The target is a probable lipoprotein from Flavobacteriaceae, or possibly one domain of it: MNRTIKYTSLFIFLLTLLCSCGEKLTLEQQIVKDISSIKRIKDCNNVPKEAKISNVTFGNLNPTPGTNMYVIAVEYDYTVLEKTTHVKNSYVYFKHGESYDFSKVVGGCDK

The starting binder is an 81-residue miniprotein: SAIARRLEELEDQFRRLRRRRRRRGGAPSAFAGILTEAEERFLNSLLLAPGPGWWSEDVTEDELEAAARLARRLRRAQAAQ

Here is the predicted structure of the unmutated complex.
């Protein structure tokens, strides 16, 4: 009994450390991760998977008042074969606990 | 479905609010000064998307709740005028 409690406590502590380190991205970090990585945000500019993303800037980072919704203006450049294109979109995220979940792209689809 | 009915109710509310706002000499955006353009585009993406039935399957509970809160903000802003 004491050995099981001892190991269980150690295991829970280790899991807590791993969860805390790997899952607490800021909104900005989450957006950069989503546009730069395997889980790319779909947008109406059809940014290729192989594109290199650079010069990411953000507008107002406050939530829509009274909600857990974040509608964030984001600008960035992408480069494919030495051609660089500038992108302006607005991205919708919802905060759930300590994480920000991507919802959709708005603004860029109107062309 | 329950989601589709809620979306139709919200669309009716926003259509009425948009029409009333235009009558008062509205800005380039129907809800300028109350909603940002991005917030209005979010609502339009829920309420004006073409085709039957797809909106109810693509709309999450978080999206519906956010839309309902924006509708409350609009109603309060109109009542304060």
């Amino acid at each position: 009994m004491n050995r099981t409690i001892k190991y269980t406590s150690l295991f829970i502590f280790l899991l807590t450390l791993l969860c805390s380190c790997g899952e607490k991205l800021t909104l900005e970090q989450q957006i950069v991760k989503d546009i730069s990585s395997i889980k790319r945000i779909k947008d109406c500019n059809n940014v290729p998977k192989e594109a290199k993303i650079s010069n990411v800037t953000f507008g107002n980072l406050n939530p829509t008042p009274g909600t857990n919704m974040y509608v964030i203006a984001v600008e960035y450049d992408y480069t494919v074969l030495e051609k660089t294109t500038h992108v302006k979109n607005s991205y919708v995220y919802f905060k759930h606990g300590e994480s920000y979940d991507f919802s959709k792209v708005v603004g860029g689809c109107d062309k | 479905s329950a989601i589709a009915r809620r979306l139709e109710e919200l669309e009716d509310q926003f259509r009425r609010l948009r029409r009333r706002r235009r009558r008062r000499g509205g800005a380039p955006s129907a809800f300028a000064g109350i909603l940002t353009e991005a917030e209005e585009r979010f609502l339009n993406s829920l309420l004006l998307a073409p085709g039957p039935g797809w909106w109810s399957e693509d709309v999450t509970e978080d999206e519906l709740e956010a839309a309902a809160r924006l509708a409350r903000r609009l109603r309060r802003a109109q009542a304060a005028q």

The site spans the target's strand residues Met69, Val71, Ala73, Ser90, Val92, Phe94, His96, Ser103, Lys104 and Val106, with loop residues Thr64 to Asn68 and Gly107. Every structure and binding effect here is computed, not measured. Each candidate is made from the best design so far, called the reference, and compared with it. All substitutions are in the binder.

Were the binder to carry A38V/F42L/S45I, how would it fare? All three positions lie in helix 2, and their contacts are unknown because the starting design has no reliable placement on the target. It would likely do worse than the reference. The candidate cannot be placed either, so no contact explains the decline, and the starting design remains the reference.

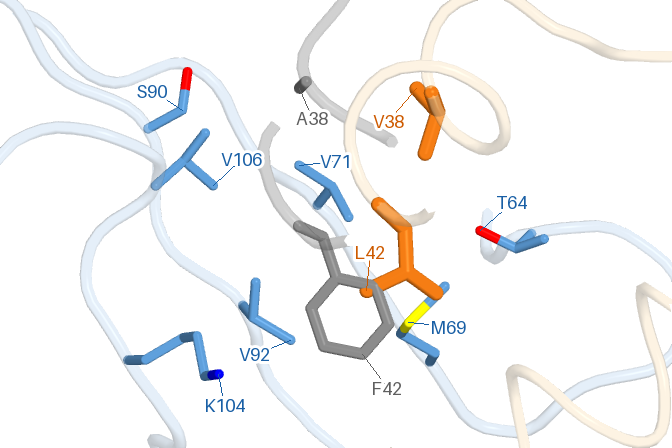
F42L and A38V near target Met69, Val71 and Val92, with old side chains gray, new ones orange and target residues blue. Each close-up shows one of several predicted models, with close polar atoms joined by dashes; some don't hold up in repeat predictions, and the text doesn't count them.

Should W55P, which replaces a loop tryptophan of unknown contacts, be considered a gain-of-binding variant? Yes, it is predicted to gain binding. The binder now takes up a defined position, although Pro55 makes no lasting contact with the target. Proline restricts the backbone and may help organise the loop. This candidate becomes the reference.

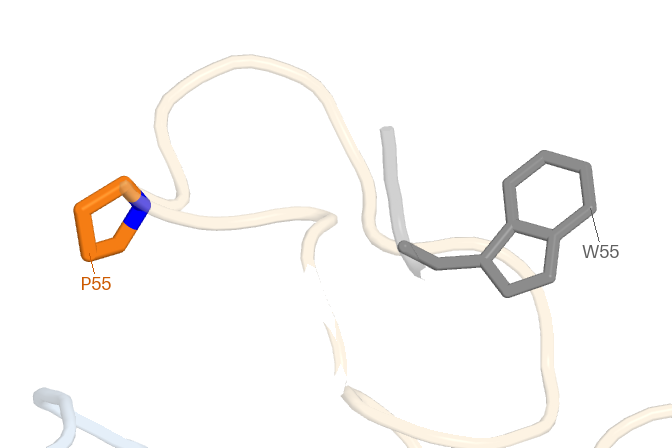
W55P, with the old binder laid onto the new pose and no target residue close enough to draw.

How is the effect of E39Q/R41N/E63L best characterised? In helix 2, Glu39 hydrogen-bonds to target Thr64, while Arg41 lies against target Val106 and Gly107 and forms a salt bridge with Asp110. In helix 3, Glu63 rests on target Phe94 and hydrogen-bonds to Ser103. The effect is very unfavourable: predicted binding suffers badly. The candidate has no dependable pose, perhaps because polar anchors on both helices change at once.

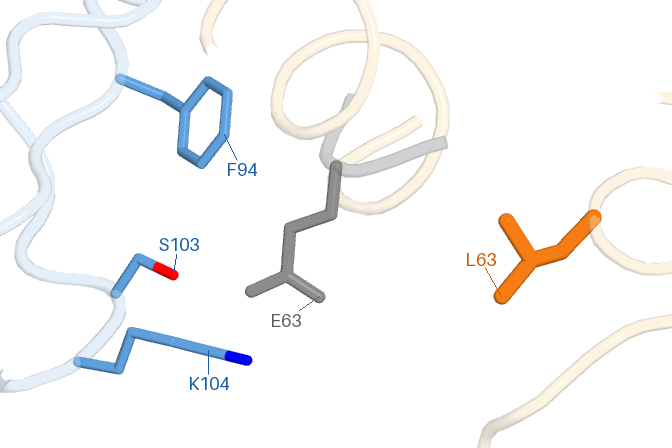
E63L overlaid on the earlier pose, beside target Phe94, Ser103 and Lys104.

How is the thermodynamic favourability of binding affected by E39R/E63G/L70V? These replace the same two glutamates and helix 3's Leu70, which leans on target Thr64. It is computed to drop sharply, and the binder's placement becomes uncertain. Arginine reverses a charge, glycine removes a side chain and tends to loosen helices, and valine has less reach than leucine. Any of these could contribute.

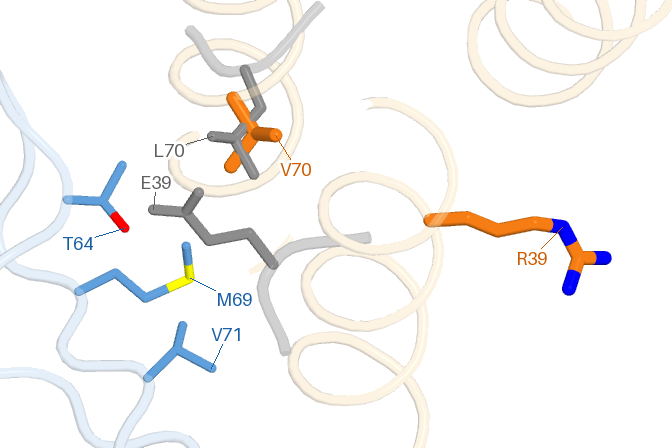
E39R and L70V overlaid on the earlier pose, near target Thr64, Met69 and Val71.

Is binding preserved in the E39T/L46R/W54R variant? Glu39 bonds to target Thr64, Leu46 in helix 2 only grazes target Lys104, and the loop's Trp54 has no persistent contact. No, predicted binding is greatly reduced, and no clear pose emerges. Threonine may be too short to keep the hydrogen bond, and exchanging two hydrophobic residues for arginines could also unsettle the binder's fold.

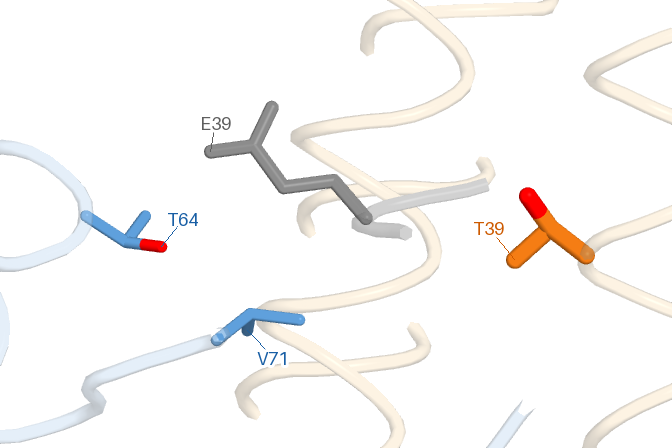
E39T overlaid on the earlier pose, with target Thr64 and Val71.

Does A30S/L35V/W54Y, which alters three loop residues without stable target contacts, retain less affinity than the reference? No, it is predicted to hold more. The new residues also make no consistent contact, so the interface does not explain the gain, and the credit cannot be divided among them. All three are carried into the new reference.

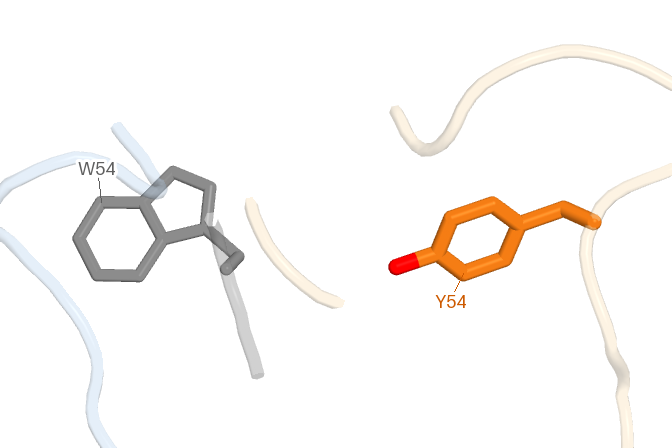
W54Y, with the old binder laid onto the new pose and no target residue within drawing range.

How would the binder fare with D62Y, given that Asp62 in helix 3 sits against target Phe94 and hydrogen-bonds to His96? It would likely do far worse than the reference. This single substitution leaves the binder without a credible pose. An aromatic ring might seem a natural partner for phenylalanine and histidine, but its rigid bulk may not fit here.

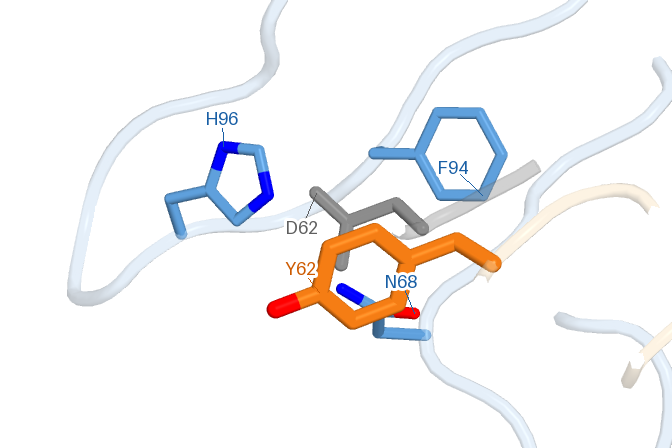
D62Y beside target Asn68, Phe94 and His96.

Does F42V/N44F/R69Q count as a gain-of-binding variant? Phe42 covers target Met69 and Val92, whereas Asn44, also in helix 2, has no regular partner. The binder's Arg69, in helix 3, lies along target Gly66 and Thr67 and hydrogen-bonds to the Gly66 backbone. No, it loses a great deal of predicted binding and can no longer be placed reliably. Valine probably leaves the hydrophobic patch underfilled, though the other substitutions may share responsibility.

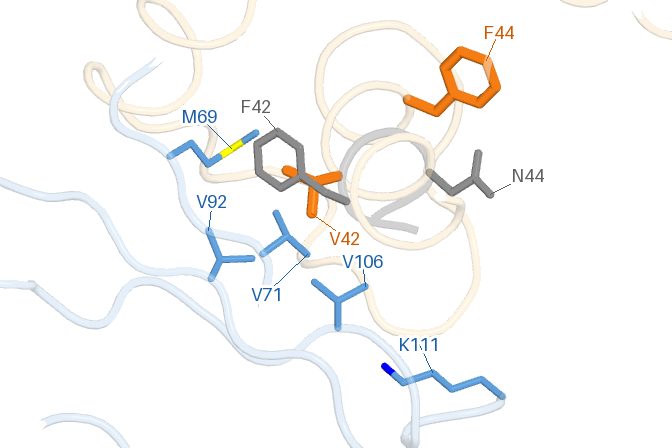
F42V and N44F with target Met69, Val71, Val92, Val106 and Lys111.

What is the effect of L48Q, at a loop leucine that makes no sustained contact with the target? It is unfavourable: modelled binding suffers. Gln48 just brushes target Lys111, which does little to explain the loss. The leucine may instead support the binder's own packing.

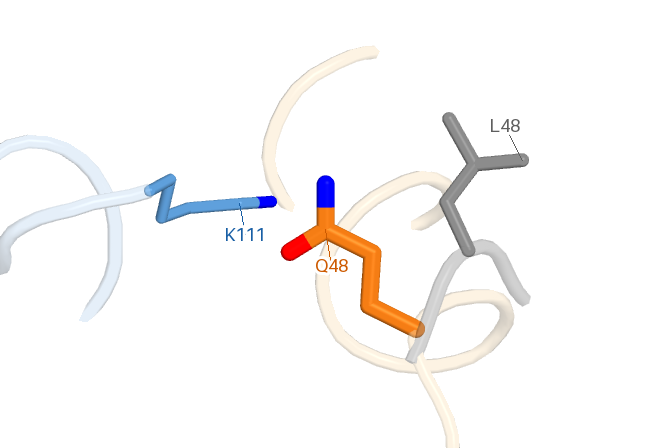
L48Q near target Lys111.

What happens to the favourability of binding with R41Q, where the arginine now rests only on target Val106? It is predicted to go up. Gln41 keeps that contact, also meets target Gly107 and hydrogen-bonds to Ser90, while the binder's Ser45 comes to lie on target Val106. The shorter, neutral side chain seems well sized to bond with the serine and let helix 2 settle. R41Q joins the reference.

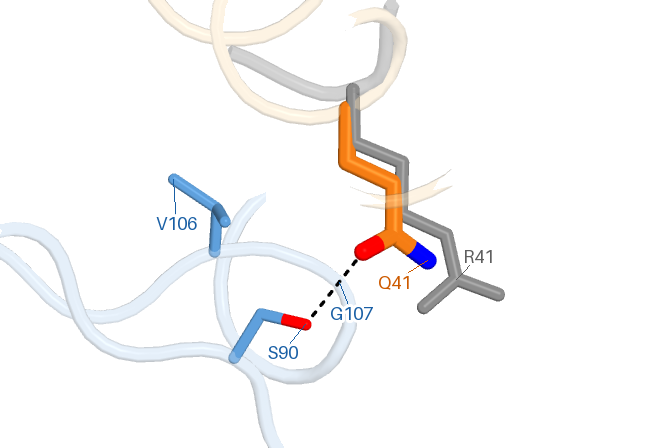
R41Q with target Ser90, Val106 and Gly107.

Does binding survive S45Y/D62Y/E63Y? Ser45 touches target Val106, and both acidic residues flank target Phe94. Asp62 also bonds to target His96, while Glu63 bonds to target Ser103 and now forms a salt bridge with Lys104. No, computed binding is severely reduced, with no trustworthy pose. Three large rings probably crowd the interface. Since D62Y is damaging alone, this says little about the other two.

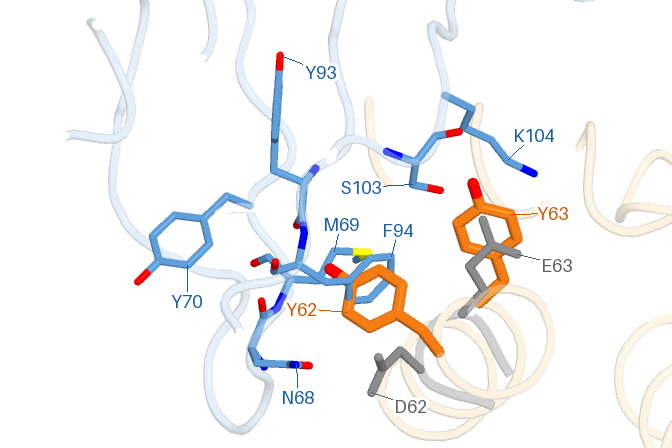
E63Y and D62Y overlaid on the earlier pose, among target residues including Asn68, Phe94, Ser103 and Lys104.

Does E39L/S45I/E63D retain less affinity than the reference? Glu39 both touches and bonds to target Thr64, Ser45 meets target Val106, and Glu63 engages target Phe94, Ser103 and Lys104. Yes, it is expected to retain far less, and its position is unresolved. Leucine cannot supply the hydrogen bond, isoleucine adds bulk, and aspartate keeps the charge but may fall short of its partners.

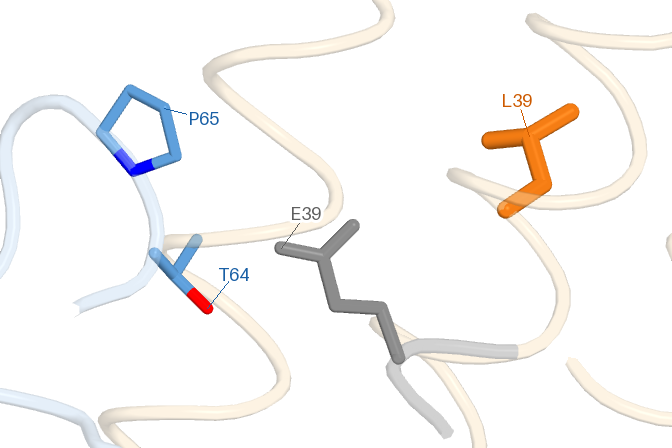
E39L overlaid on the earlier pose, next to target Thr64 and Pro65.

Were the binder to carry Q41F, replacing the glutamine that bonds to target Ser90 and lies over Val106 and Gly107, how would it fare? It would likely do worse than the reference. Phe41 still covers target Val106 and Gly107, but the hydrogen bond is gone. This suggests that the polar tip of glutamine adds something that packing alone cannot.

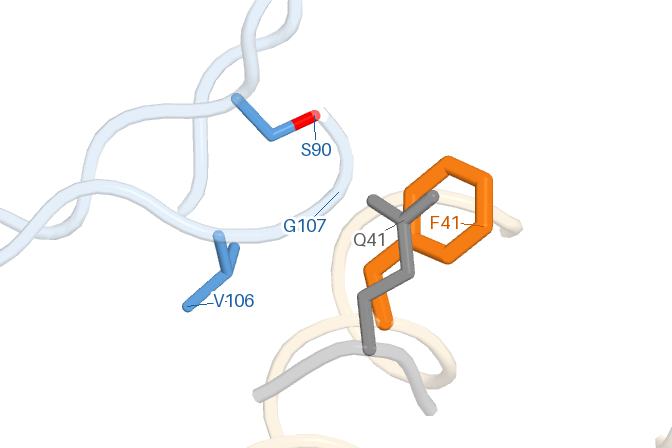
Q41F with target Ser90, Val106 and Gly107.

Should E39L/A66T/R69D be considered a gain-of-binding variant? Glu39 engages target Thr64, Ala66 in helix 3 nestles against target Met69, and Arg69 contacts target Gly66 and Thr67. No, the predicted loss is large, and no firm pose remains. Beyond removing the glutamate's bond, the substitutions put a branched residue in a seemingly tight space and a negative charge near the target's loop backbone. Their separate costs are unknown.

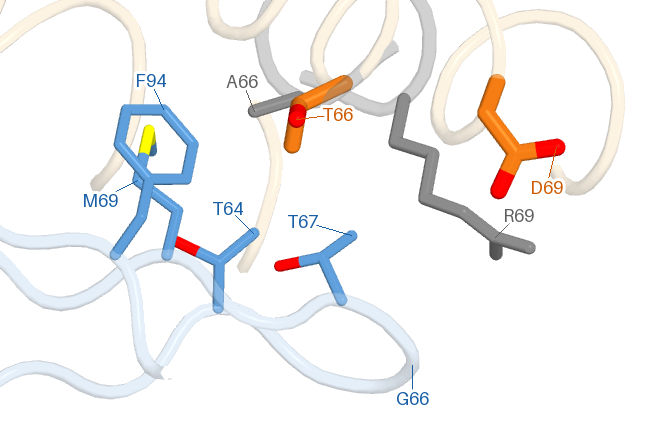
A66T and R69D near target Thr64, Gly66, Thr67, Met69 and Phe94.

How does D62K, which reverses the charge of the aspartate contacting target Phe94 and His96, affect binding? The effect is neutral: predicted binding is about the same. Lys62 stays against target Phe94 without the His96 bond, and the binder's Glu63 adds packing against target Lys104. Neither the acid nor that bond appears essential, so tyrosine's trouble here more likely comes from its shape. The reference keeps Asp62.

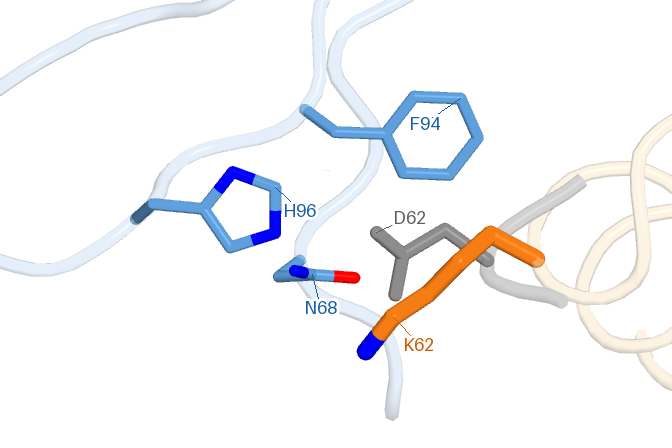
D62K beside target Asn68, Phe94 and His96.

How does the favourability of binding respond to Q41N/S45T/E63N? Gln41 contacts target Ser90, Val106 and Gly107, Ser45 shares that valine, and Glu63 reaches target Phe94, Ser103 and Lys104. It falls steeply in the prediction, leaving the placement in doubt. Though the substitutions look modest, both asparagines shorten a hydrogen-bonding side chain, one removes a salt bridge's charge, and threonine adds a branch. Reach and fit may matter more than chemical resemblance.

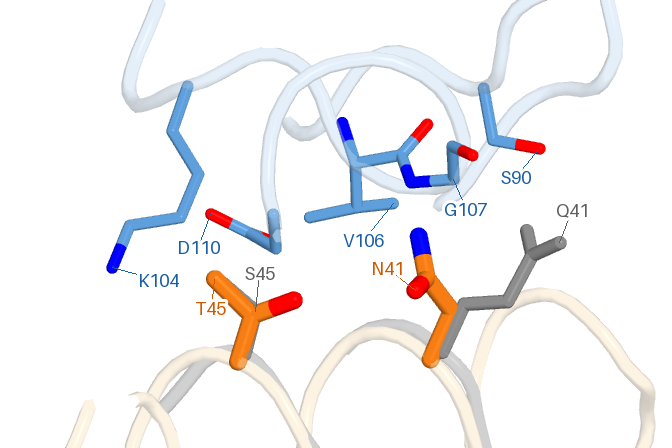
S45T and Q41N overlaid on the earlier pose, near target Ser90, Lys104, Val106, Gly107 and Asp110.

Is binding preserved with A49V/L70D/R73Q? Ala49 is a loop residue with no settled contact, while in helix 3, Leu70 rests on target Thr64 and Arg73 skims target Thr64 and Pro65. No, it is predicted to be much reduced, and the model finds no convincing pose. Putting a charge in place of leucine's nonpolar contact is a plausible cause, though it is not tested alone.

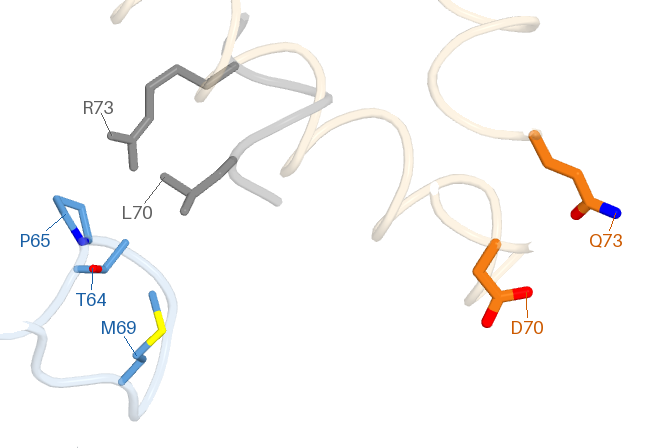
L70D and R73Q overlaid on the earlier pose, with target Thr64, Pro65 and Met69.

Does S45A/G51N/R69V retain less affinity than the reference? Ser45 lies on target Val106, the loop's Gly51 has no enduring contact, and Arg69 runs along target Gly66 and Thr67, bonding to the Gly66 backbone. No, it is computed to hold more. Ala45 keeps the contact with target Val106, Val69 touches only target Thr67, and Asn51 has no steady partner. The binder's Tyr54 now rests on target Lys104. Alanine may suit both the helix and the nonpolar valine, and the arginine's bond appears dispensable, but no one substitution can claim the gain. All three are kept.

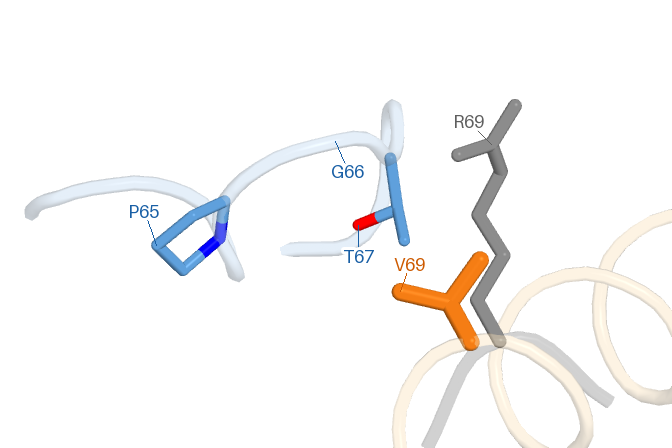
R69V beside target Pro65, Gly66 and Thr67.

That candidate is the best overall. It carries A30S/L35V/R41Q/S45A/G51N/W54Y/W55P/R69V, has a confidently modelled interface and is predicted to bind far better than the starting design: SAIARRLEELEDQFRRLRRRRRRRGGAPSSFAGIVTEAEEQFLNALLLAPNPGYPSEDVTEDELEAAAVLARRLRRAQAAQ

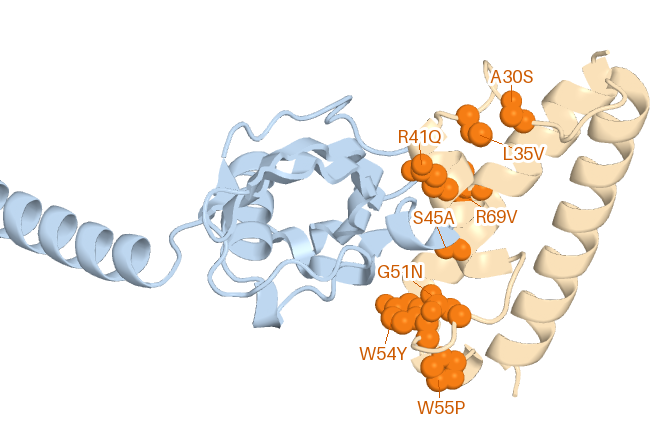
The final complex, with the target pale blue, the binder pale orange and side chains that differ from the start as orange spheres.

What does this target want from a binder? The predictions favour two helices with a nonpolar centre and polar contacts around it. On helix 2, Phe42 covers target Met69, Val71 and Val92, while the small Ala38 and Ala45 meet target Val71 and Val106 respectively. Glu39 bonds to target Thr64, and position 41 favours glutamine, which reaches target Ser90, over arginine or phenylalanine.

On helix 3, Glu63 engages target Phe94, Ser103 and Lys104, and position 62 accepts aspartate or lysine against target Phe94. Ala66, Val69 and Leu70 provide nonpolar contacts with target Thr64, Thr67 and Met69. In the binder's loops, the predictions favour Pro55 and Leu48 despite their lack of steady target contact, and the best design sets Tyr54 against target Lys104.

The clearest things to avoid are tyrosine at 62, phenylalanine at 41 and glutamine at 48, each of which lowers predicted binding on its own. Replacing Glu39, Glu63 or Leu70, shrinking Phe42, or enlarging position 45 or 66 also looks unpromising, though that evidence comes only from combined substitutions.